# Design review: a nanobody against a Colletotrichum Apple domain protein

The target is an Apple domain-containing protein from the fungus Colletotrichum, and the sequence shown may be only one domain of it.

Target sequence: MVPVTSAALTSPPSSTVVPTKTVCQDNAPTGKPGPGVNHCGVHGLPVGNYFLARFVENSPGRRVTLEGCFQFCASVMNATDGCKSYRFYPERGLNVPRCDLYGSDVAYALNSINNDHPDVWFDLACGSPSDEQWSHLQGMNRLRDLGLLA

Starting nanobody (VHH): QVQLVESGGGLAQAGGSLRLSCAASGRTVNDLVMAWFRQPPGKEREFVAAGIWRLRLTYYADSVKGRFTISRDNAKNTVYLQMNSLKPEDTAVYYCAANDGVYSASEKDWDYWGQGTQVTVSS

Folding the sequences together gives this model.
């Protein structure tokens, strides 16, 4: 058995990563997010009918975290209407966190990138939002200042 | 509007089983997040189980895991709580609850409630 297009079978391939461009707050243009890229830590409000579920807690009595939001999305990624992206944000008028899961990529579920907005979005393909490359983004500081990333 | 009606409560012996039903009207159960809560005598209402049917997810309080199963029947627009290996501490009024897609163990995050059905488990 010799897979020709997938080098990630039995030997860890050093270079079989699909080269998908990554867009984050630091390099994302304002406006409609482009398809075919990973959006990791961009901001804005949702559009369309892609909402799947809202999580208020990681577990009873424990408020939802950004990492928990990722884990919820990852847990249902293989369903027919599985999670492909998620939004983590403060409830309007309160500093309490919410996690919304979406059945489409950020490119389709996010209306327009607006880095002045506190709601942060990740495609599932970005991996854990606790990864160092995302945790240092300036938009994460806003959520941290509100006490939502503890 | 959603109306929820519980049934199936009653008396059971420790180690026995009961199945509770929650018949919904106004909306399909498949479009809702559905939960069971219970209120033991003299205690606050507590979370028991929930189902997010569109995502095929279920959740259980630690105290009932392995003994209780939440399920649904779309044709009857009904959610069930199968309660096995009952214990006297399962004695409570059991409530069905629903909302539009929010998972929370906090009773205040649920929009629709039934009137409750009594379950009494004797030793």
């Amino acid at each position: 058995m010799v897979p020709v297009t997938s080098a990630a079978l039995t030997s860890p391939p050093s270079s079989t990563v699909v080269p998908t461009k990554t867009v984050c707050q630091d390099n994302a243009p304002t406006g409609k997010p482009g398809p075919g890229v990973n959006h990791c830590g961009v901001h804005g409000l949702p559009v369309g009918n892609y909402f799947l579920a809202r999580f208020v807690e990681n577990s009873p009595g424990r408020r939802v975290t950004l990492e928990g939001c990722f884990q919820f999305c990852a847990s249902v990624m293989n369903a027919t209407d599985g999670c492909k992206s998620y939004r983590f944000y403060p409830e309007r008028g309160l500093n309490v966190p919410r996690c919304d899961l979406y059945g489409s990529d950020v490119a389709y579920a996010l209306n327009s990138i607006n880095n002045d907005h506190p709601d942060v979005w990740f495609d599932l393909a970005c991996g854990s939002p606790s990864d160092e490359q995302w945790s240092h983004l300036q938009g994460m500081n806003r959520l941290r200042d509100l006490g939502l990333l503890a | 509007q959603v109306q929820l009606v519980e049934s199936g409560g009653g008396l059971a012996q420790a180690g026995g089983s009961l199945r509770l039903s929650c018949a919904a009207s106004g909306r399909t159960v498949n479009d809702l997040v559905m939960a069971w809560f219970r209120q033991p005598p003299g205690k606050e209402r507590e979370f028991v189980a929930a189902g997010i049917w569109r995502l095929r997810l279920t959740y259980y309080a630690d105290s009932v895991k392995g003994r209780f199963t939440i399920s649904r029947d779309n044709a009857k627009n009904t959610v069930y709580l199968q309660m096995n290996s009952l214990k006297p501490e399962d004695t409570a009024v059991y409530y069905c609850a629903a909302n539009d897609g929010v998972y929370s163990a906090s009773e205040k995050d649920w929009d629709y409630w039934g009137q409750g059905t009594q379950v009494t488990v004797s030793s």

Residues are numbered sequentially along each chain, not by an antibody scheme. Every structure and effect on binding described here is a computed estimate, and none has been measured.

The site centers on a target strand running from Leu52 to Phe55, the following loop with Val56, Glu57 and Pro60, and a helix carrying Phe72 and Val76. The nanobody's CDR3 pairs its backbone with the strand, while CDR2 rests against target Phe55 and Val76. Each mutant is built on, and compared with, the baseline, meaning the best design so far.

## Ala105Ser

Ala105Ser, in CDR3, is predicted to be beneficial. The alanine lies against target Pro60 and hydrogen bonds through its backbone to target Glu57. Serine keeps these contacts and adds a side-chain hydrogen bond to Glu57, probably because its hydroxyl supplies a polar partner with little extra bulk. This mutant becomes the baseline.

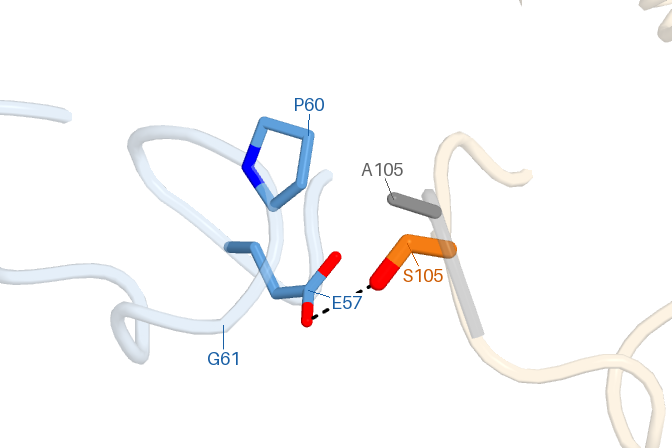
Ala105Ser near target Glu57, Pro60 and Gly61, with the old side chain in gray, the new one in orange and target residues in blue. These views use one predicted model apiece and draw its polar contacts as dashes; the description keeps to bonds found in a majority of the models.

## Leu55His/Tyr103Leu

This double mutant is less likely to bind, by the model. In CDR2, His55 meets target Leu52 in place of Val76, and binder Ile52 loses touch with target Phe55. In CDR3, Leu103 preserves the tyrosine's backbone bonds and its contact with target Phe55. A polar histidine may suit the nonpolar patch poorly, but this mutant alone cannot separate the mutations. Neither is kept.

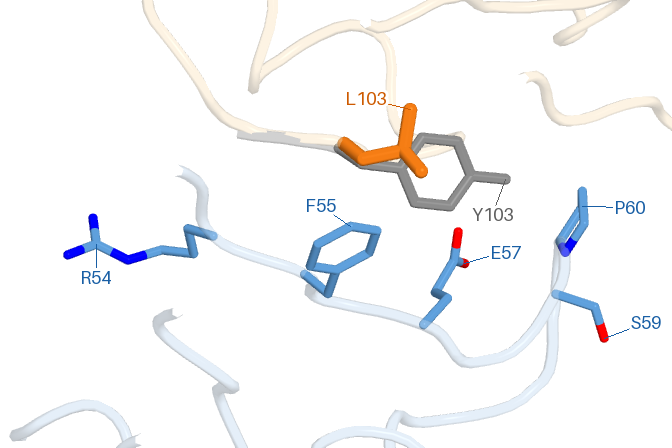
The Tyr103Leu mutation, with target Arg54, Phe55, Glu57, Ser59 and Pro60.

## Ser104Asp

Ser104Asp is expected to reduce affinity. Like the serine, the aspartate touches target Val56, but it also places a negative charge close to target Glu57. Repulsion between the carboxylates is a plausible cause, and this CDR3 position stays serine.

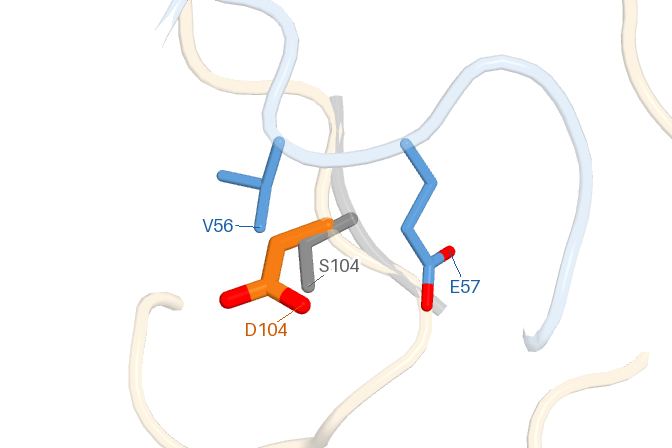
Ser104Asp beside target Val56 and Glu57.

## Ser105Leu

The model rates Ser105Leu as strongly unfavorable. Leucine retains the backbone bond to target Glu57 and spreads over Glu57, Ser59 and Pro60. However, the hydroxyl's hydrogen bond is gone, and the binder's framework residue Phe47 no longer reaches Pro60. This loop seems to prefer a small polar neighbor to a broad hydrophobic one, so Ser105 remains.

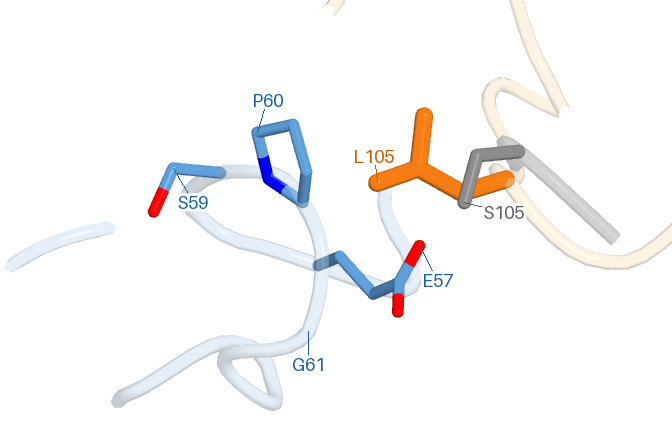
Ser105Leu with target Glu57, Ser59, Pro60 and Gly61.

## Arg54Lys

Arg54Lys, in CDR2, is predicted to be neutral. Although the arginine bonds to the backbone of target Leu52 in the starting model, it has no consistent partner in this baseline, and neither does lysine. The swap preserves a long, positively charged side chain, which may be why little changes. The arginine stays.

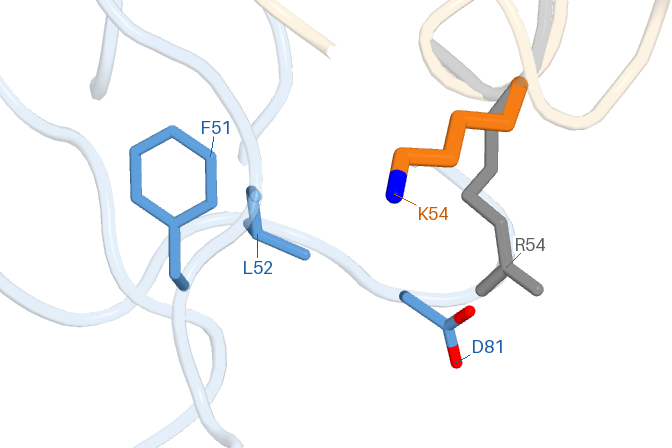
Binder Arg54Lys with target Phe51, Leu52 and Asp81.

## Ser104Leu

Ser104Leu makes the nanobody much less likely to bind, by the model. The serine sits against target Val56, but with leucine the complex cannot be placed reliably, so there are no new contacts to interpret. Together with the aspartate result, this suggests limited room at position 104. The mutation is dropped.

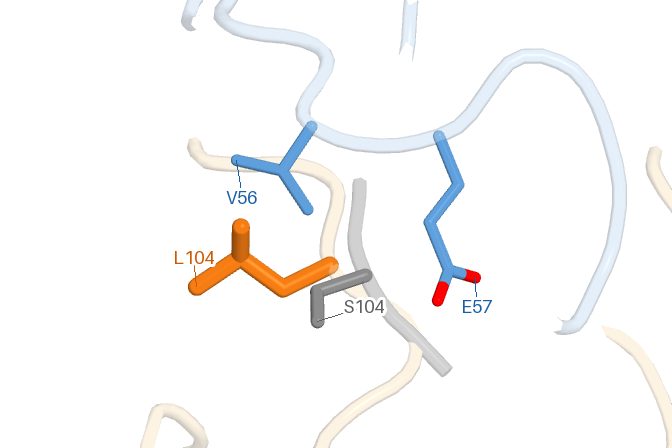
Ser104Leu with target Val56 and Glu57.

## Arg56Gly

Removing this CDR2 side chain with Arg56Gly has no appreciable computed effect on binding. Neither arginine nor glycine makes lasting contact with the target, so the position appears to contribute little to the interface. The baseline keeps Arg56.

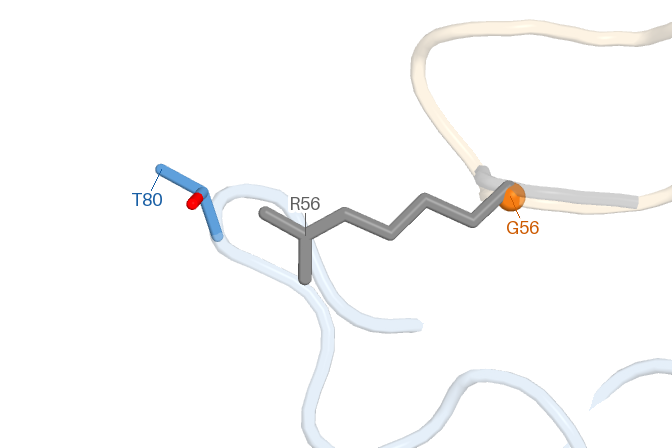
Binder Arg56Gly with target Thr80.

## Leu55Phe

Leu55Phe is expected to enhance affinity. The leucine touches only target Val76 on the helix, whereas phenylalanine also reaches target Leu52 on the strand. Its broad ring likely covers the hydrophobic surface between them more fully. The mutation joins Ser105 in the new baseline.

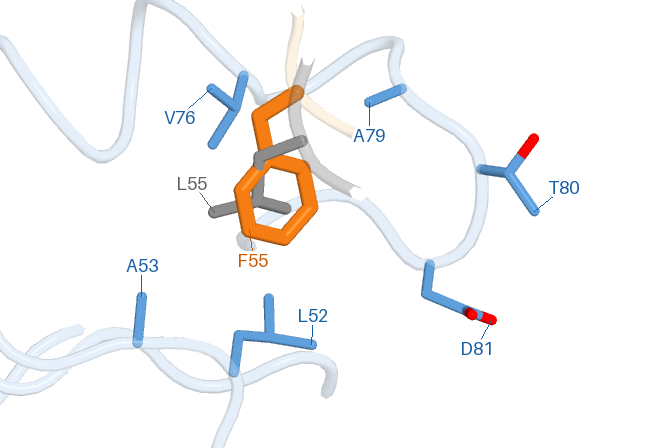
Binder Leu55Phe among target Leu52, Ala53, Val76, Ala79, Thr80 and Asp81.

## Gly101Phe

Gly101Phe, in CDR3, is predicted to be strongly deleterious. The glycine makes a backbone hydrogen bond with target Arg54, which phenylalanine keeps while adding contact with target Phe51. These contacts do not explain the loss. The loop may need glycine's conformational freedom or its small size, and Gly101 is retained.

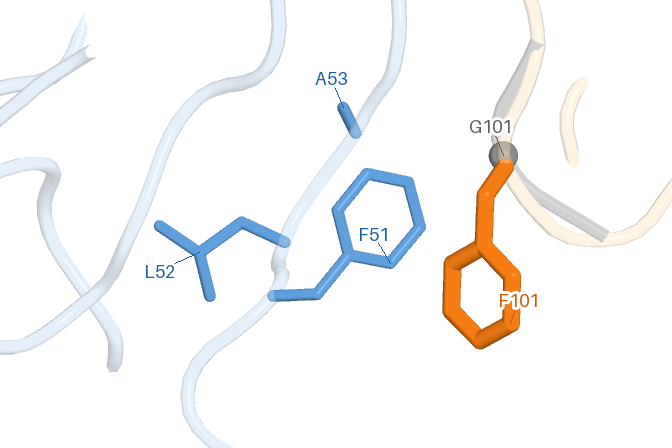
Gly101Phe with target Phe51, Leu52 and Ala53.

## Phe55Met

Phe55Met is computed to be unfavorable. Methionine stays on target Val76 but trades the contact with Leu52 for one with Ala53. Though hydrophobic, its narrow, flexible chain probably covers this patch less well than a rigid ring. The binder keeps Phe55.

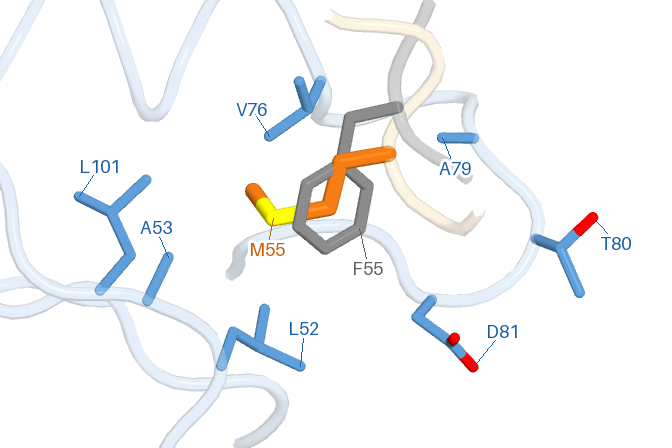
Binder Phe55Met among target Leu52, Ala53, Val76, Ala79, Thr80, Asp81 and Leu101.

## Phe55Leu/Leu57Phe

Moving the aromatic ring along CDR2 with Phe55Leu/Leu57Phe is expected to reduce affinity. Leu55 still touches target Leu52 and Val76. Position 57 keeps target Phe55 but exchanges Val76 for Phe72, and binder Tyr59 gains contact with target Ser59. Undoing the favorable Leu55Phe could account for the loss, leaving the effect of Phe57 itself unknown. The baseline is unchanged.

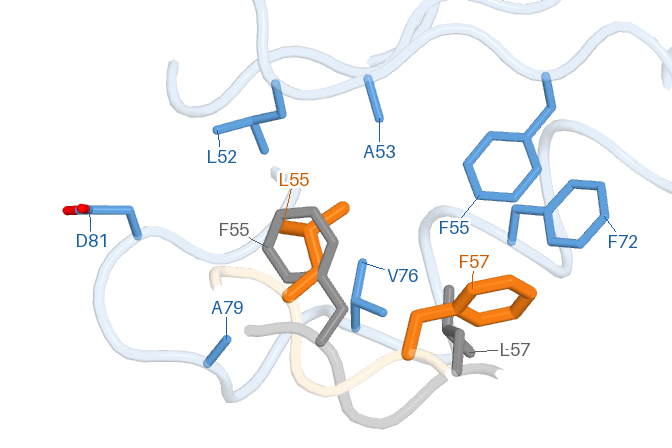
Binder Phe55Leu/Leu57Phe with target Leu52, Ala53, Phe55, Phe72, Val76, Ala79 and Asp81.

## Tyr103Pro

The model predicts a large loss of affinity for Tyr103Pro. Proline still touches target Phe55, but the tyrosine's backbone hydrogen bonds with target Arg54 and Val56 disappear. Proline lacks an amide hydrogen and constrains the chain, which likely disrupts pairing with the strand. New contacts from binder Phe55 to target Ala53, Val102 to target Val56, and Ser105 to the target Gly61 backbone do not compensate. The mutant is set aside.

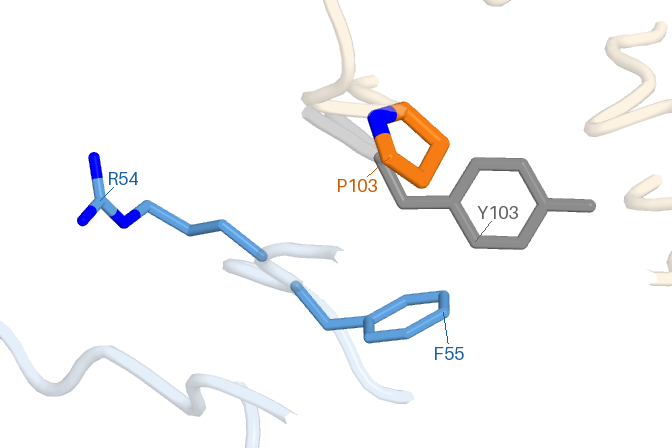
Tyr103Pro beside target Arg54 and Phe55.

## Ile52Leu

Ile52Leu, in CDR2, is about as likely to bind as the baseline, by the model. The isoleucine rests on target Phe55, while leucine only grazes Ala53 and Phe55. Meanwhile, binder Tyr59 gains a hydrogen bond to target Glu57 and contact with Ser59. These shifts may offset each other, and Ile52 stays.

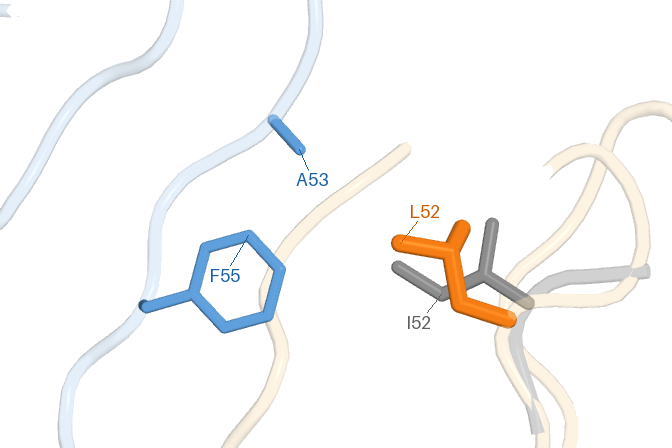
Binder Ile52Leu with target Ala53 and Phe55.

## Tyr103Leu

On its own, Tyr103Leu is predicted to be neutral. Leucine maintains the backbone bonds to target Arg54 and Val56 and the contact with target Phe55, while binder Tyr59 picks up target Ser59. An aromatic ring thus seems unnecessary here. This also points to histidine as the liability in Leu55His/Tyr103Leu, although the baseline has since changed. Tyr103 stays in the baseline.

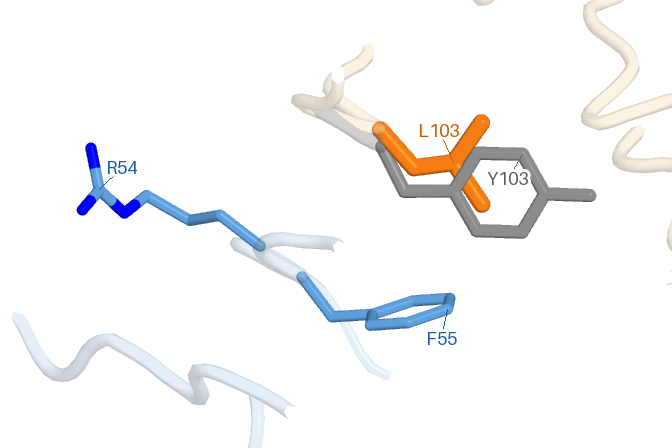
Tyr103Leu beside target Arg54 and Phe55.

## Tyr103Asn

Tyr103Asn is computed to be unfavorable and is not kept. Asparagine has the same backbone partners as tyrosine and still touches target Phe55, so the contacts alone do not explain the result. Since leucine is tolerated, the likely problem is that a small polar amide makes a poor cover for the target's ring.

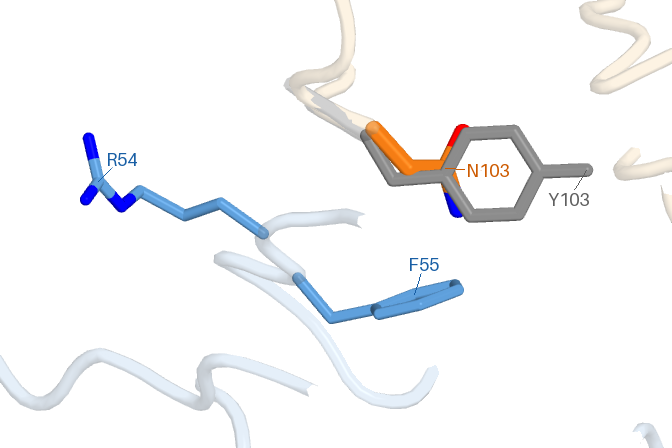
Tyr103Asn with target Arg54 and Phe55, the old binder overlaid on the new pose.

## Gly101Glu

Gly101Glu is expected to reduce affinity sharply. Glutamate keeps the backbone bond to target Arg54 and adds contact with Phe51, but a salt bridge that this baseline forms between binder Arg54 and target Asp81 is lost. Because aromatic and acidic replacements both fare badly, the cause may be the presence of a sizable side chain more than its chemistry. Glycine remains.

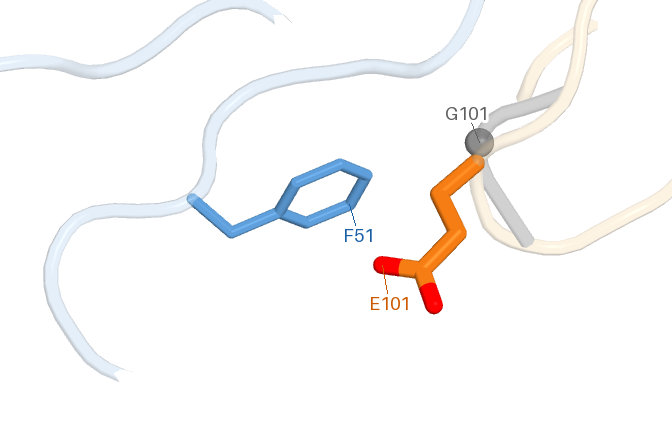
Gly101Glu with target Phe51, the old binder overlaid on the new pose.

## Arg54Ser

By the model, Arg54Ser is far less likely to bind. Serine cannot replace the binder arginine's salt bridge to target Asp81 and finds no stable partner, though binder Tyr59 gains contact with target Ser59. Lysine is neutral on an earlier baseline, so length or positive charge may matter more than one particular bond. Arg54 is retained.

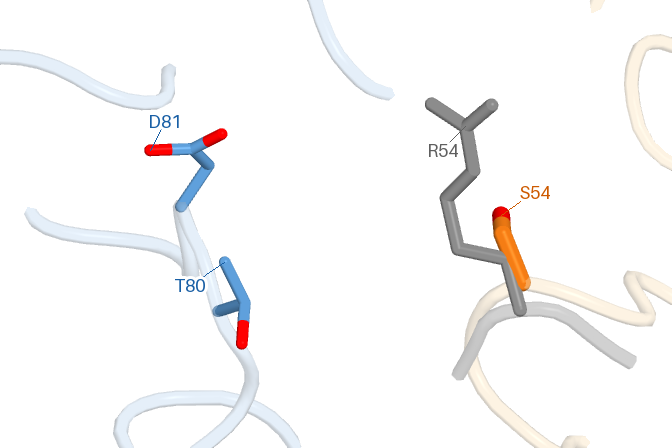
Binder Arg54Ser with target Thr80 and Asp81.

## Tyr59Phe/Tyr103Ile

Tyr59Phe/Tyr103Ile is predicted to be beneficial. Without its hydroxyl, the CDR2 ring at position 59 shifts from target Pro60 to target Phe55 and Phe72. Ile103 keeps the backbone bonds and the contact with target Phe55. The gain comes despite losing the salt bridge from binder Arg54 to target Asp81 and the contact between binder Leu57 and target Phe55.

Phenylalanine may suit the aromatic patch better, and β-branched isoleucine may favor an extended backbone. Neither mutation is tested alone, so the credit belongs to the pair, and both are carried forward.

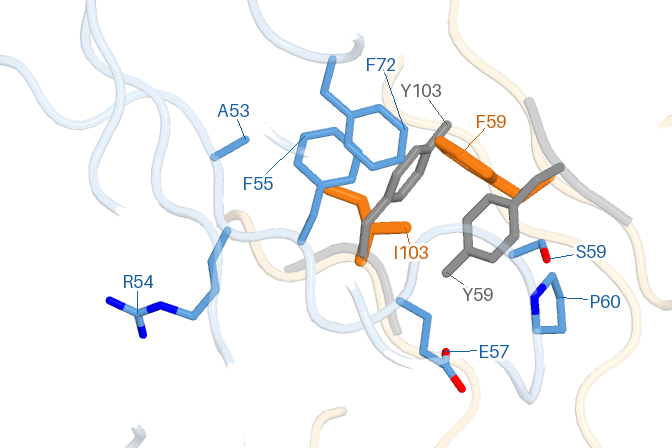
Tyr59Phe/Tyr103Ile with target Ala53, Arg54, Phe55, Glu57, Ser59, Pro60 and Phe72.

## The final design

The best design combines Leu55Phe/Tyr59Phe/Tyr103Ile/Ala105Ser. It is much more likely to bind than the starting nanobody, by the model, and its interface is predicted with confidence.

Final sequence: QVQLVESGGGLAQAGGSLRLSCAASGRTVNDLVMAWFRQPPGKEREFVAAGIWRFRLTFYADSVKGRFTISRDNAKNTVYLQMNSLKPEDTAVYYCAANDGVISSSEKDWDYWGQGTQVTVSS

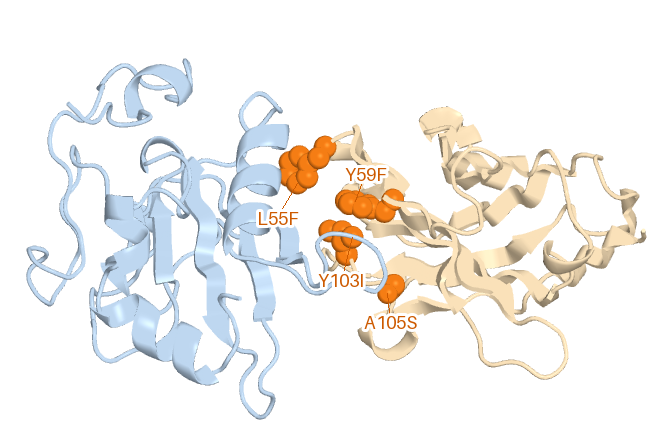
The final complex, with the target in pale blue, the binder in pale orange and side chains that differ from the start as orange spheres.

## What the target wants from a binder

The predictions favor a CDR3 that pairs its backbone with target Arg54 and Val56 through positions 101 and 103, with Val102 lying against that arginine. They favor glycine at 101 and a largely nonpolar side chain at 103 to cover target Phe55. Tyrosine and leucine both serve there, as does isoleucine alongside Phe59. Serine is preferred at 104, next to target Val56, and at 105, where it bonds to target Glu57.

In CDR2, the predictions favor hydrophobic coverage of the strand and helix. Binder Phe55 spans target Leu52, Val76 and Ala79, Leu57 meets Val76, and Phe59 meets target Phe55 and Phe72. The framework's Phe47 adds contact with target Pro60. A long basic residue appears useful at binder position 54, even though its salt bridge comes and goes. Binder positions 52 and 56 tolerate the mutations tried, and Lys108 sits near the like-charged target Arg98, a possible liability that remains untested.

The model disfavors large side chains at binder positions 101, 104 and 105, an acid at 104 near target Glu57, proline or asparagine at 103, serine at 54, and giving up the phenylalanine at 55. Extra contact alone is a poor guide, since several of the most deleterious predictions involve side chains that touch more of the target than those they replace.